# Fitting a nanobody to a helix and strand edge of Cas2

A surface that mixes exposed backbone, hydrophobic side chains and charges poses an awkward problem: a binder must cover the greasy parts while replacing the hydrogen bonds that the polar parts made with water. The site here was such a surface, on the CRISPR-associated endoribonuclease Cas2 from Candidatus Lokiarchaeota archaeon. All structures and binding effects described here were predicted by computation, and none was measured.

Target sequence: MFIITYDISNEKRLKNIAKICESYLIRVQKSVFEGDLTKSQLHILQEKLTKTMDKEEDSIIIYFVARASFKRKKAYGKNVEDPYLII

Starting nanobody: QVQLQESGGGLVQAGGSLRLSCTVSGRTIDRGIMGWFRQAAGKGREFVAAMLWLVGNTYHTDSVKGRFTISKDSAKNTMYLQMNSLKPEDTAVYYCAHASRTYRYIEPGTMDNWGQGTQVTVSS

Predicted complex (target, then binder):
């Protein structure tokens, strides 16, 4: 299970980074995406993100979380108990 | 404009199987989520299953886990719902849908495009 978080300083790059993530992962917050990826899919995603970002102005952090630890995630607020929740 | 067309519905006995298809045409889908919803008579549309289109990760509502399997054939631009061990309570109009954005919850209001629907009737 992977978590991607980002802080992008430019509106155009921000939009493009989000679109790339929408192909691979589920958005859980404005700049936070989660999901399972194969090693191959992760490498392709990383290449697309680093090609699009500005390494001097932007920050992208990727966490790998073991599935057992991920199941202990707690969430509070909007839609937490929604029957349509998928991640 | 994305266009979706369901097929494969029909009448089947309880315990039987059906495979639904959703053919995608018009604009190419390169991101987001494809889903199956169903609507029983007098009820709202409810989530059944979904797939993150590019990578193929799948999600199912609890009542269909182990019985329904969502899949795709990328070459044919077609999504499938294999429905096994069908029960009378699975009787509904089944819709496919697409959204360009992914959210941690999937409901009718988060979808951008809908098919016309196909009737599935499961008799006792």

Numbering runs sequentially along each chain, without an antibody scheme. At the start, the binder's first antigen-binding loop, CDR1, lay against the target helix carrying Lys19, Glu22 and Ser23. CDR2 covered target Tyr24 to Ile26, where that helix gives way to a strand, and CDR3 reached from the strand to the target's C-terminal tail.

## The helix and the tail

The first candidate was p.Arg31Val/p.Ile106Tyr. Binder Arg31 lay against target Lys19, Glu22 and Ser23, while binder Ile106 touched target Ile86 and paired its backbone with Tyr84. With these substitutions, predicted association improved, and this became the working design.

Val31 had no steady partner, and Tyr106 rested on target Asp82 and Tyr84. The pose shifted, costing CDR1 its hydrogen bonds to the helix but bringing binder Tyr59 and Thr61 onto the tail. Removing a positive charge beside target Lys19 may have helped, though neither substitution was tested alone.

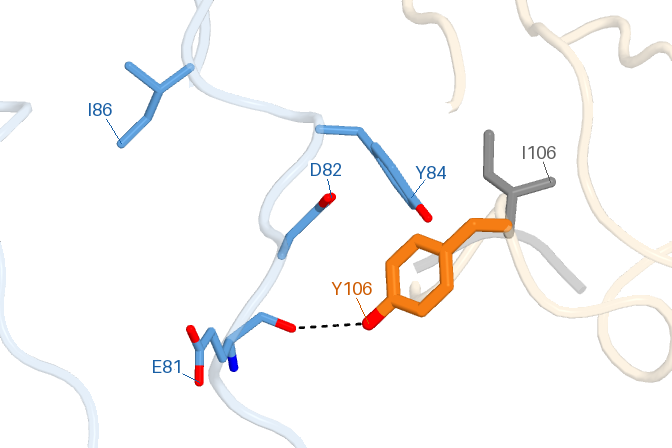
p.Ile106Tyr near target Asp82, Tyr84 and Ile86, with the old side chain gray, the new one orange and target residues blue. These views use one predicted model apiece and draw its polar contacts as dashes; the description keeps to bonds found in a majority of the models.

Next came p.Leu54Tyr/p.Val55Leu/p.Tyr105Lys. Binder Leu54 touched target Ser23 and Tyr24, Val55 touched target Tyr24 and Gln41, and Tyr105 lay on target Ile26 while hydrogen-bonding to Asp82. Predicted affinity went down sharply. No reliable binding mode emerged, so crowding in CDR2 and loss of the tyrosine ring are only possible explanations.

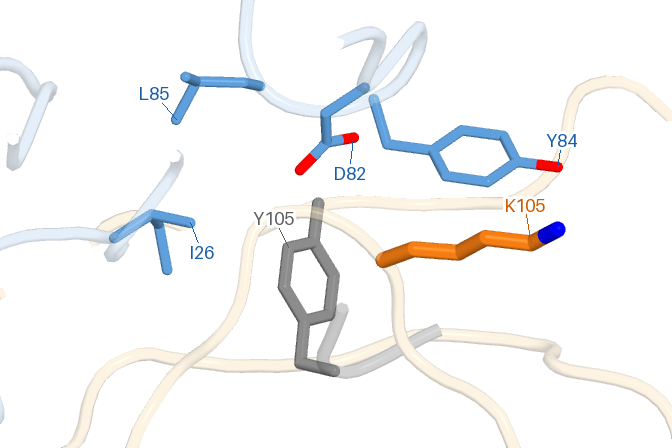
p.Tyr105Lys, overlaid on the earlier pose, with target Ile26, Asp82 and Tyr84.

In p.Leu52Ile/p.Ala99Ser/p.Thr110Ser, only binder Leu52 had steady contacts, with target Leu25 and Ile26. Through these changes the modelled affinity rose, and all three were carried into the working design.

Ile52 spanned target Ser23 to Ile26, and CDR1 returned to the helix: binder Asp30 and Gly32 regained backbone hydrogen bonds to target Ser23 and Glu22, and Val31 met target Lys19. Some tail contacts lapsed. Isoleucine branches closer to the backbone than leucine and may have fitted this junction better, although the serines, which made no steady contact, could have helped by shaping CDR3.

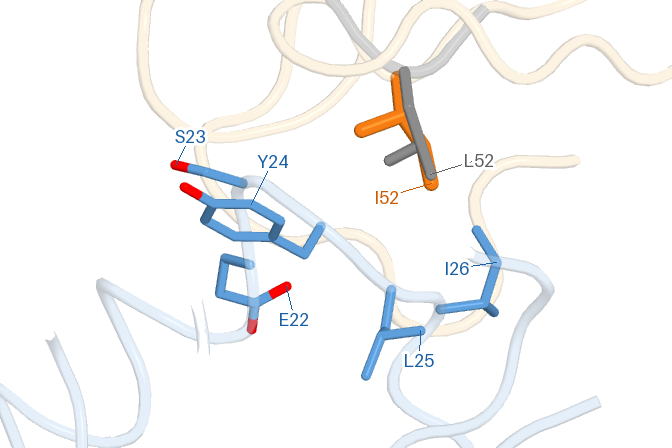
p.Leu52Ile beside target residues Glu22 to Ile26.

## Along the strand edge

Candidate p.Leu54Asp/p.Tyr105Asn replaced the leucine on target Ser23 and Tyr24, and the tyrosine now bridging target Ile26, Tyr84 and Asp82. The variant showed much poorer predicted binding. It could not be placed with confidence, plausibly because short polar side chains cover hydrophobic surface badly.

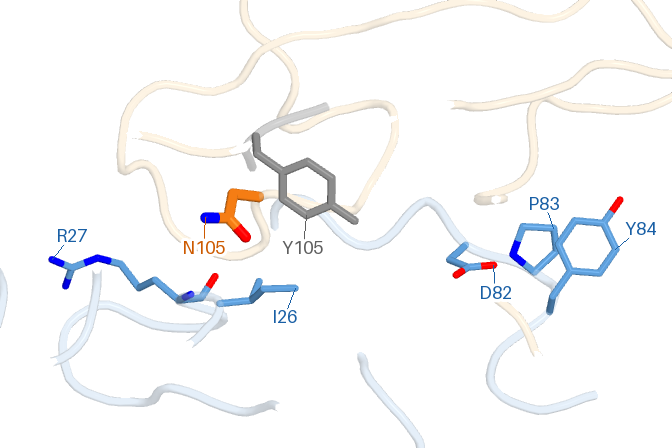
p.Tyr105Asn with target Ile26, Asp82 and Tyr84.

Before p.Tyr103Val/p.Glu107Asn, binder Tyr103 rested on target Arg27 and Val28, and binder Glu107 had no steady partner. I'd call this pair a heavy loss for predicted binding. Val103 only grazed the target, and in the shifted pose binder Tyr105 left target Ile26. Asn107 reached target Tyr84 and binder Arg104 gained contacts, but these apparently could not make up for an aromatic ring on the strand.

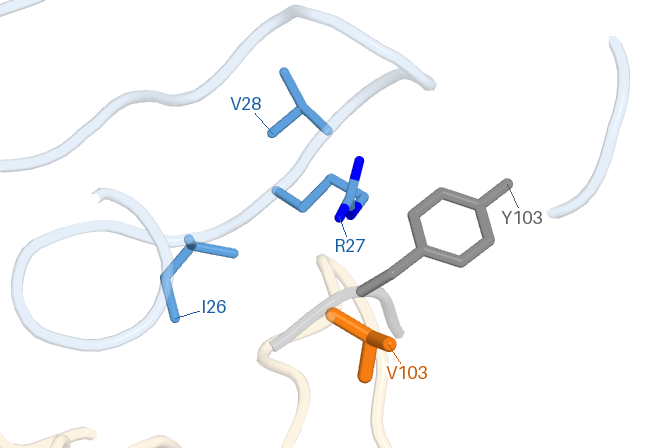
p.Tyr103Val beside target Ile26, Arg27 and Val28.

Candidate p.Val31Lys/p.Thr102Tyr altered the valine on target Lys19 and a well-connected threonine. Binder Thr102 hydrogen-bonded to target Glu22 and the backbone of Leu25 and Arg27, while leaning on Ile26. With these substitutions, computed association deteriorated severely, leaving no dependable pose. Tyrosine probably held its hydroxyl too far out for that network, and lysine may have repelled target Lys19.

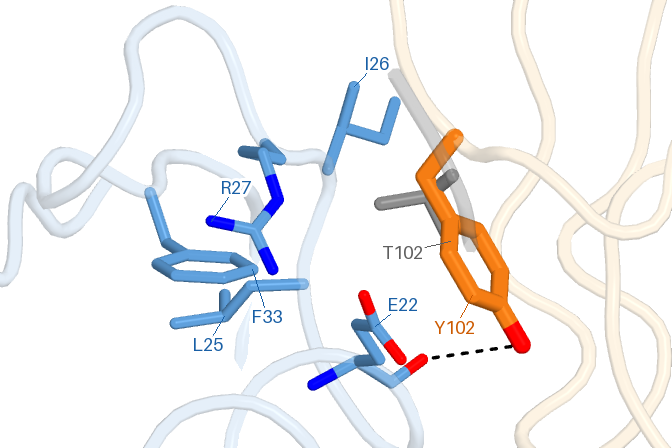
p.Thr102Tyr among target Glu22, Leu25, Arg27 and Phe33.

## Where helix meets strand

Candidate p.Val31Glu/p.Ile52Leu/p.Tyr106Ile combined a new acid with two reversions. The outgoing residues touched target Lys19, Ser23 to Ile26, and Asp82, respectively. Predicted affinity went down steeply.

Glu31 did form a salt bridge with target Lys19, and Ile106 recovered its original tail contacts. However, Leu52 reached only target Leu25 and Ile26, the pose moved, and binder Tyr103 and Tyr105 lost target Val28 and Ile26. I suspect that packing was worth more than a salt bridge, whose partners must give up water to pair.

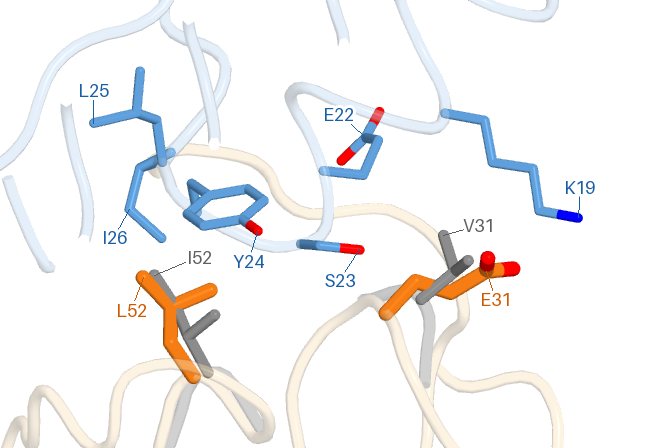
p.Ile52Leu/p.Val31Glu with target Lys19 and Glu22 to Ile26.

The pair p.Leu54Ser/p.Val55Asn changed only the CDR2 residues that lay around target Tyr24 and touched Ser23 and Gln41. Through this modification, modelled affinity fell a long way. Ser54 and Asn55 hydrogen-bonded to the target backbone at Ser23 and Tyr24, but CDR1 lost its bonds to the helix and binder Ile52 left target Ser23. Nonpolar cover here seemed to steady the neighbouring contacts in a way the new hydrogen bonds did not.

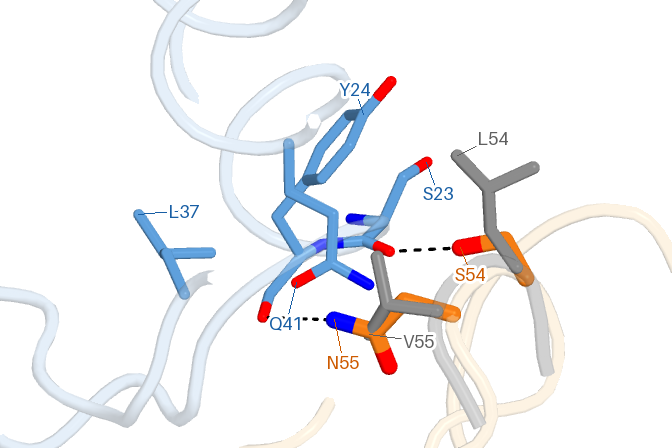
p.Leu54Ser/p.Val55Asn near target Ser23, Tyr24 and Gln41.

## Between strand and tail

Candidate p.Tyr103His/p.Arg104Ser replaced the ring on target Arg27 and Val28, and an arginine that touched target Asn79 and bonded to the Lys78 backbone. The variant showed far weaker computed binding. His103 scarcely reached the strand, while Ser104 paired its backbone with target Arg27 and touched Val28. The smaller residues may have been unable to hold strand and tail together.

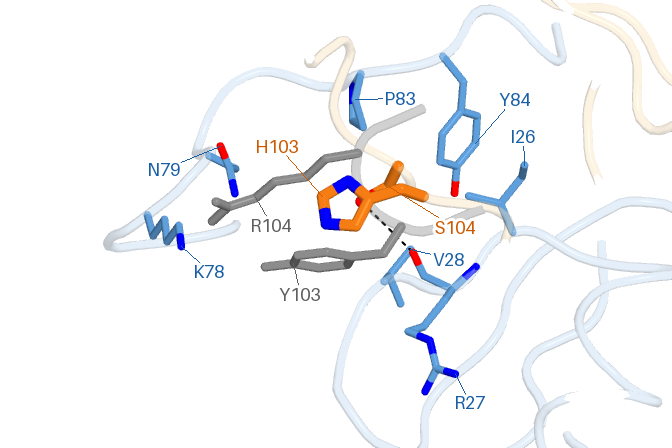
p.Tyr103His/p.Arg104Ser with target Arg27, Val28, Lys78 and Asn79.

All the residues replaced in p.Ile52Leu/p.Thr102Gln/p.Tyr105Ser touched target Ile26, and the latter two also supplied hydrogen bonds. I'd count this a large predicted loss. No trustworthy pose was found, so blame cannot be apportioned, but glutamine may have been too long for the threonine's network and serine too short to replace tyrosine.

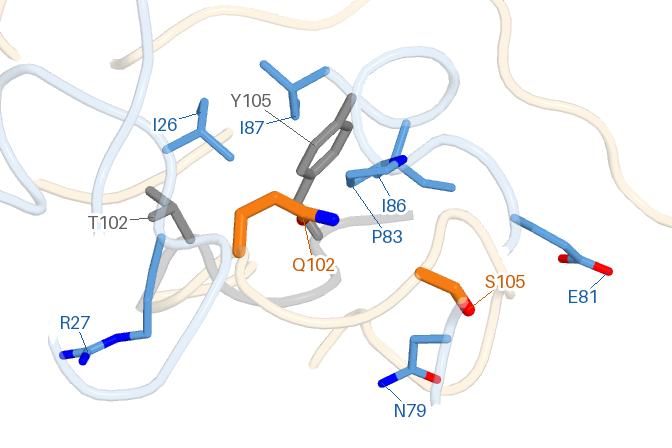
p.Thr102Gln/p.Tyr105Ser near target Ile26, Arg27 and Pro83.

In p.Tyr59Arg/p.Arg101Asn, the outgoing tyrosine lay on target Ile26 and the outgoing arginine on target Glu22. With this pair, predicted association roughly held, and the substitutions were not carried forward. Arg59 formed a salt bridge with target Asp82 and touched Tyr84 and Leu85, while Asn101 stayed on target Glu22 and hydrogen-bonded to Arg27. Either both positions were tolerant, or a gain at one offset a loss at the other.

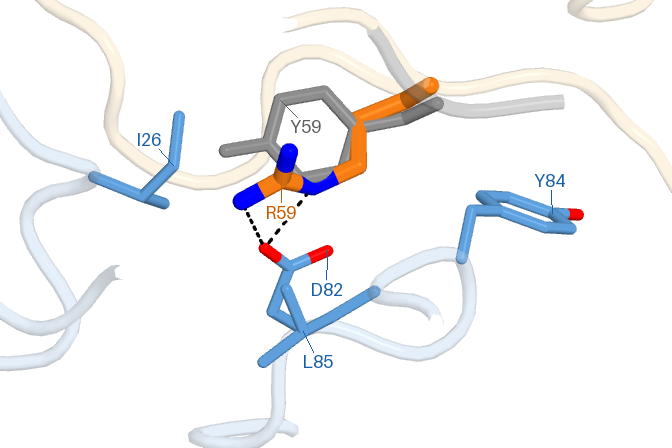
p.Tyr59Arg with target Ile26, Asp82, Tyr84 and Leu85.

## Around target Glu22 and Ile26

Candidate p.Val31Lys/p.Ile52Arg/p.Val55Thr changed aliphatic residues lying on target Lys19, on Ser23 to Ile26, and on Tyr24 and Gln41. Predicted affinity dropped greatly, and the binder found no convincing position. A long, charged arginine probably suited the junction poorly, though either accompanying change could have contributed.

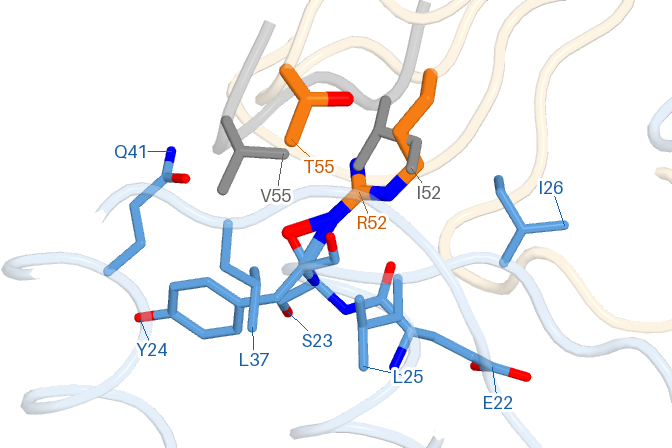
p.Ile52Arg/p.Val55Thr beside target Tyr24, Ile26 and Gln41.

Candidate p.Thr102Ile/p.Glu107Gln exchanged the threonine bonded to target Glu22 and the strand backbone, along with a glutamate lacking steady contacts. So modified, the binder fell far in expected affinity, and its placement was uncertain. Isoleucine keeps threonine's branching but is larger and has no hydroxyl, which suggests that backbone groups on the target were left without a partner.

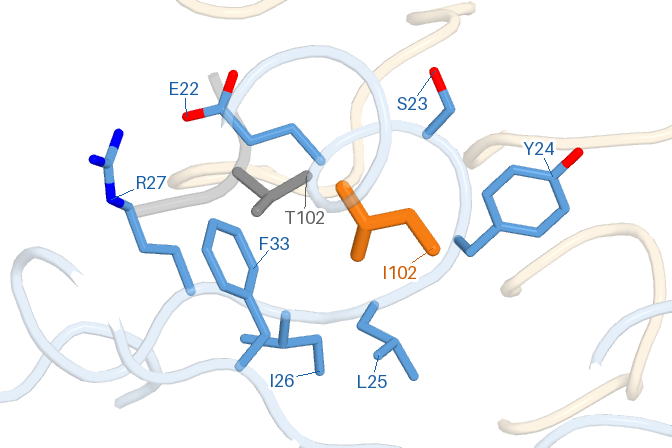
p.Thr102Ile among target Glu22, Leu25, Ile26 and Arg27.

In p.Tyr59Val/p.Arg101His/p.Thr102Leu, the old residues touched target Ile26, Glu22 and the strand backbone. This variant showed much worse predicted binding, without a credible pose. Positions 59 and 101 had accepted other replacements, so I suspect leucine's lack of a hydrogen-bonding side chain, though that was not isolated.

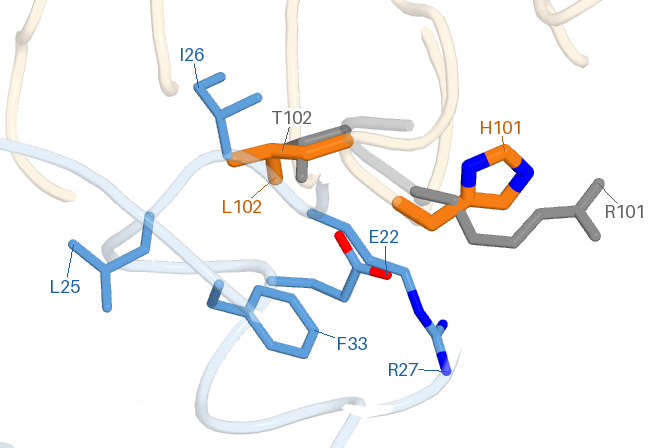
p.Arg101His/p.Thr102Leu, overlaid on the earlier pose, with target Glu22, Ile26 and Arg27.

Candidate p.Thr102Arg/p.Arg104His replaced the same strand-bound threonine and the arginine at target Lys78 and Asn79. I'd call it a major setback for modelled binding. No reliable complex emerged. Arginine could in principle pair with target Glu22, but was probably too large to sit against the backbone as threonine did.

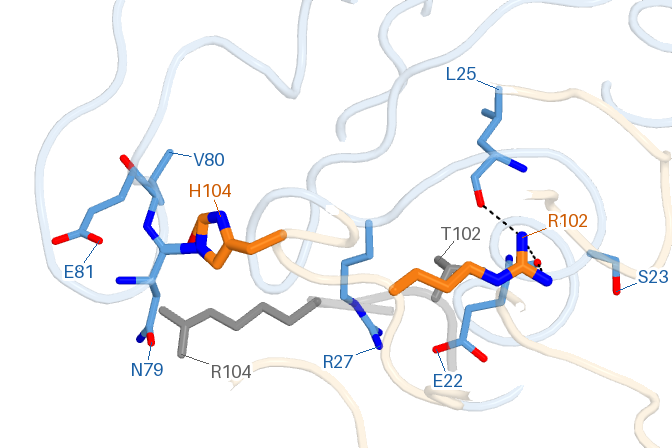
p.Thr102Arg/p.Arg104His near target Glu22, Arg27 and Asn79.

## The CDR1 and CDR3 contacts

Before p.Gly32Phe/p.Tyr103Met, binder Gly32 paired its backbone with target Glu22, and Tyr103 covered target Arg27 and Val28. With these substitutions, predicted association deteriorated badly. Phe32 touched target Glu22 without the hydrogen bond, and Met103 lay on target Arg27 and Gln29. Binder Asp30, Val31 and Ile52 all lost helix contacts, as though the new ring had wedged CDR1 away.

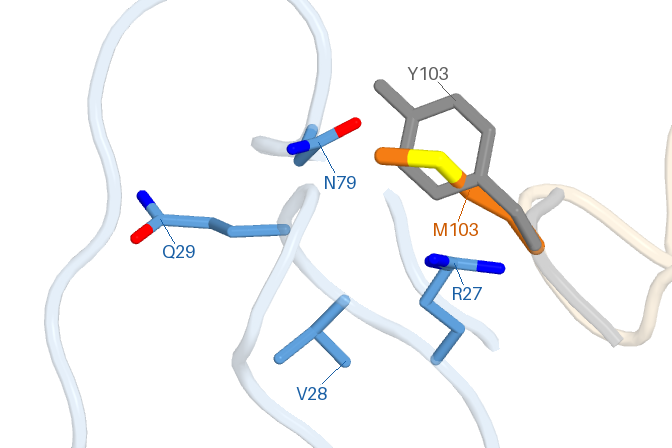
p.Tyr103Met beside target Arg27, Val28 and Gln29.

Candidate p.Tyr105Leu/p.Tyr106Ala removed adjacent rings that both met target Asp82, the first also covering Ile26 and Tyr84. Predicted affinity went far down. Leu105 kept only target Ile26, and Ala106 had no lasting contact. Hydrophobic contact with the strand was apparently insufficient once these positions let go of the tail.

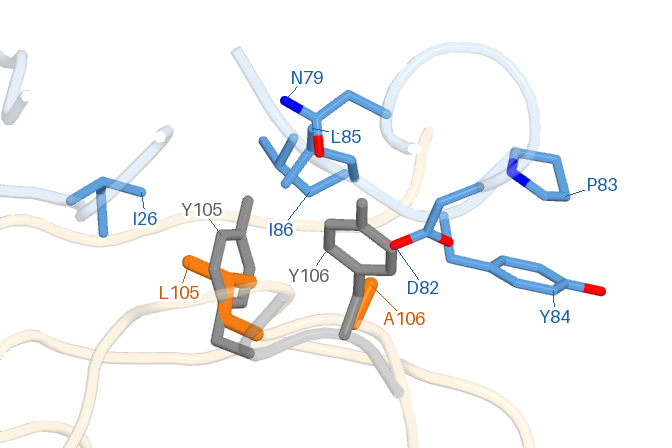
p.Tyr105Leu/p.Tyr106Ala with target Ile26, Asp82 and Tyr84.

In p.Gly32Tyr/p.Arg104Gln, the outgoing glycine bonded to target Glu22 and the arginine to the backbone of target Lys78. Through these changes, computed affinity fell drastically. The binder adopted a different pose, with Tyr32 on target Met1 and Glu34, hydrogen-bonding to the latter, and Gln104 pairing its backbone with target Ser23. The earlier arrangement may have had no room for a ring at position 32.

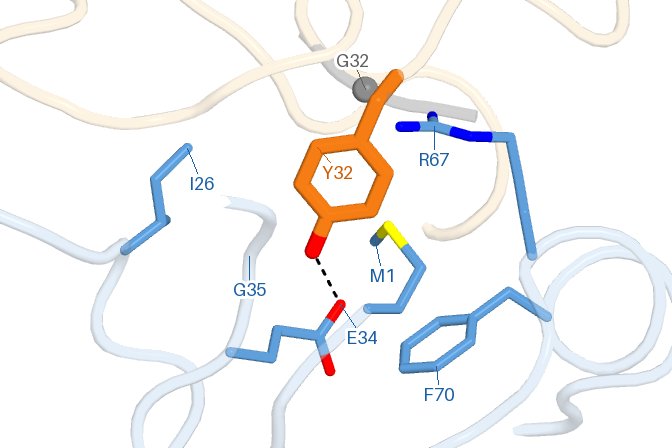
p.Gly32Tyr, with the old binder overlaid on the new pose, near target Met1 and Glu34.

Candidate p.Leu54Thr/p.Thr102Ile changed the leucine on target Ser23 and Tyr24 and the threonine bonded to the strand edge. The variant showed far poorer predicted binding and had no well-defined pose. It probably mismatched both sites, placing a hydroxyl on a packing surface and removing one from a polar network.

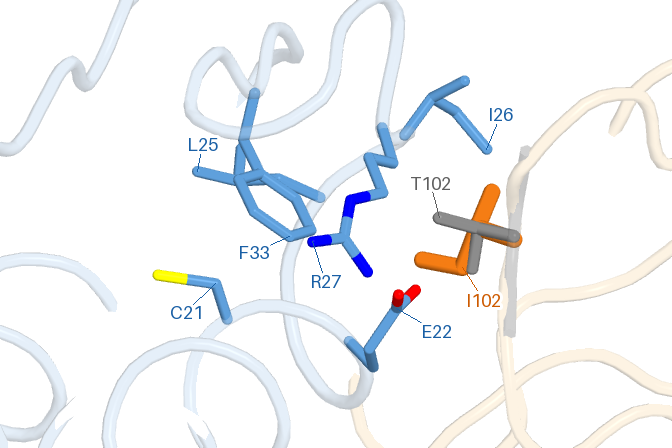
p.Thr102Ile, overlaid on the earlier pose, with target Glu22, Leu25 and Arg27.

## The whole interface

The best design was the third candidate, carrying p.Arg31Val/p.Leu52Ile/p.Ala99Ser/p.Ile106Tyr/p.Thr110Ser relative to the start. It was predicted to bind far better than the starting nanobody, with a confidently modelled interface.

Final sequence: QVQLQESGGGLVQAGGSLRLSCTVSGRTIDVGIMGWFRQAAGKGREFVAAMIWLVGNTYHTDSVKGRFTISKDSAKNTMYLQMNSLKPEDTAVYYCAHSSRTYRYYEPGSMDNWGQGTQVTVSS

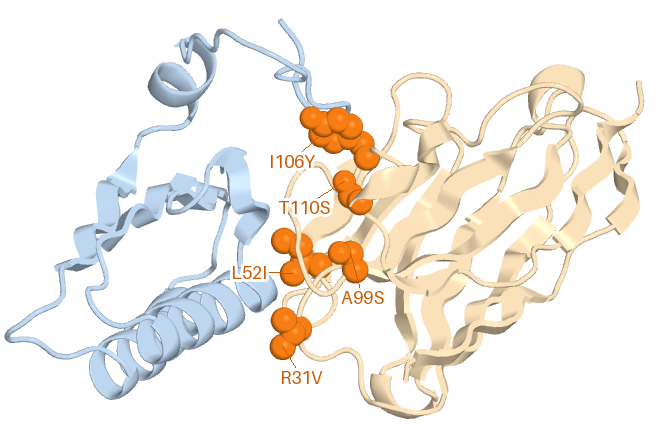
The final complex, with the target pale blue, the binder pale orange and side chains that differ from the start as orange spheres.

The predictions favored a small polar anchor surrounded by close packing. Binder Thr102 supplied the anchor at target Glu22 and the strand backbone, and every candidate that replaced it fared far worse, although always alongside other changes. Around it, they favored aliphatic side chains at binder positions 52, 54 and 55, with isoleucine at 52, and tyrosines at 103, 105 and 106 across the strand and tail, where binder Arg104 also reached. Against the helix, they favored a neutral valine at binder position 31 and glycine at 32. Binder positions 59 and 101 accepted one joint change.

The predictions argued against bulk at binder position 32, larger or hydroxyl-free residues at 102, polar replacements over target Tyr24, positive charge beside target Lys19, and smaller residues in place of the CDR3 tyrosines. A new salt bridge or hydrogen bond generally did not repay the loss of that packing.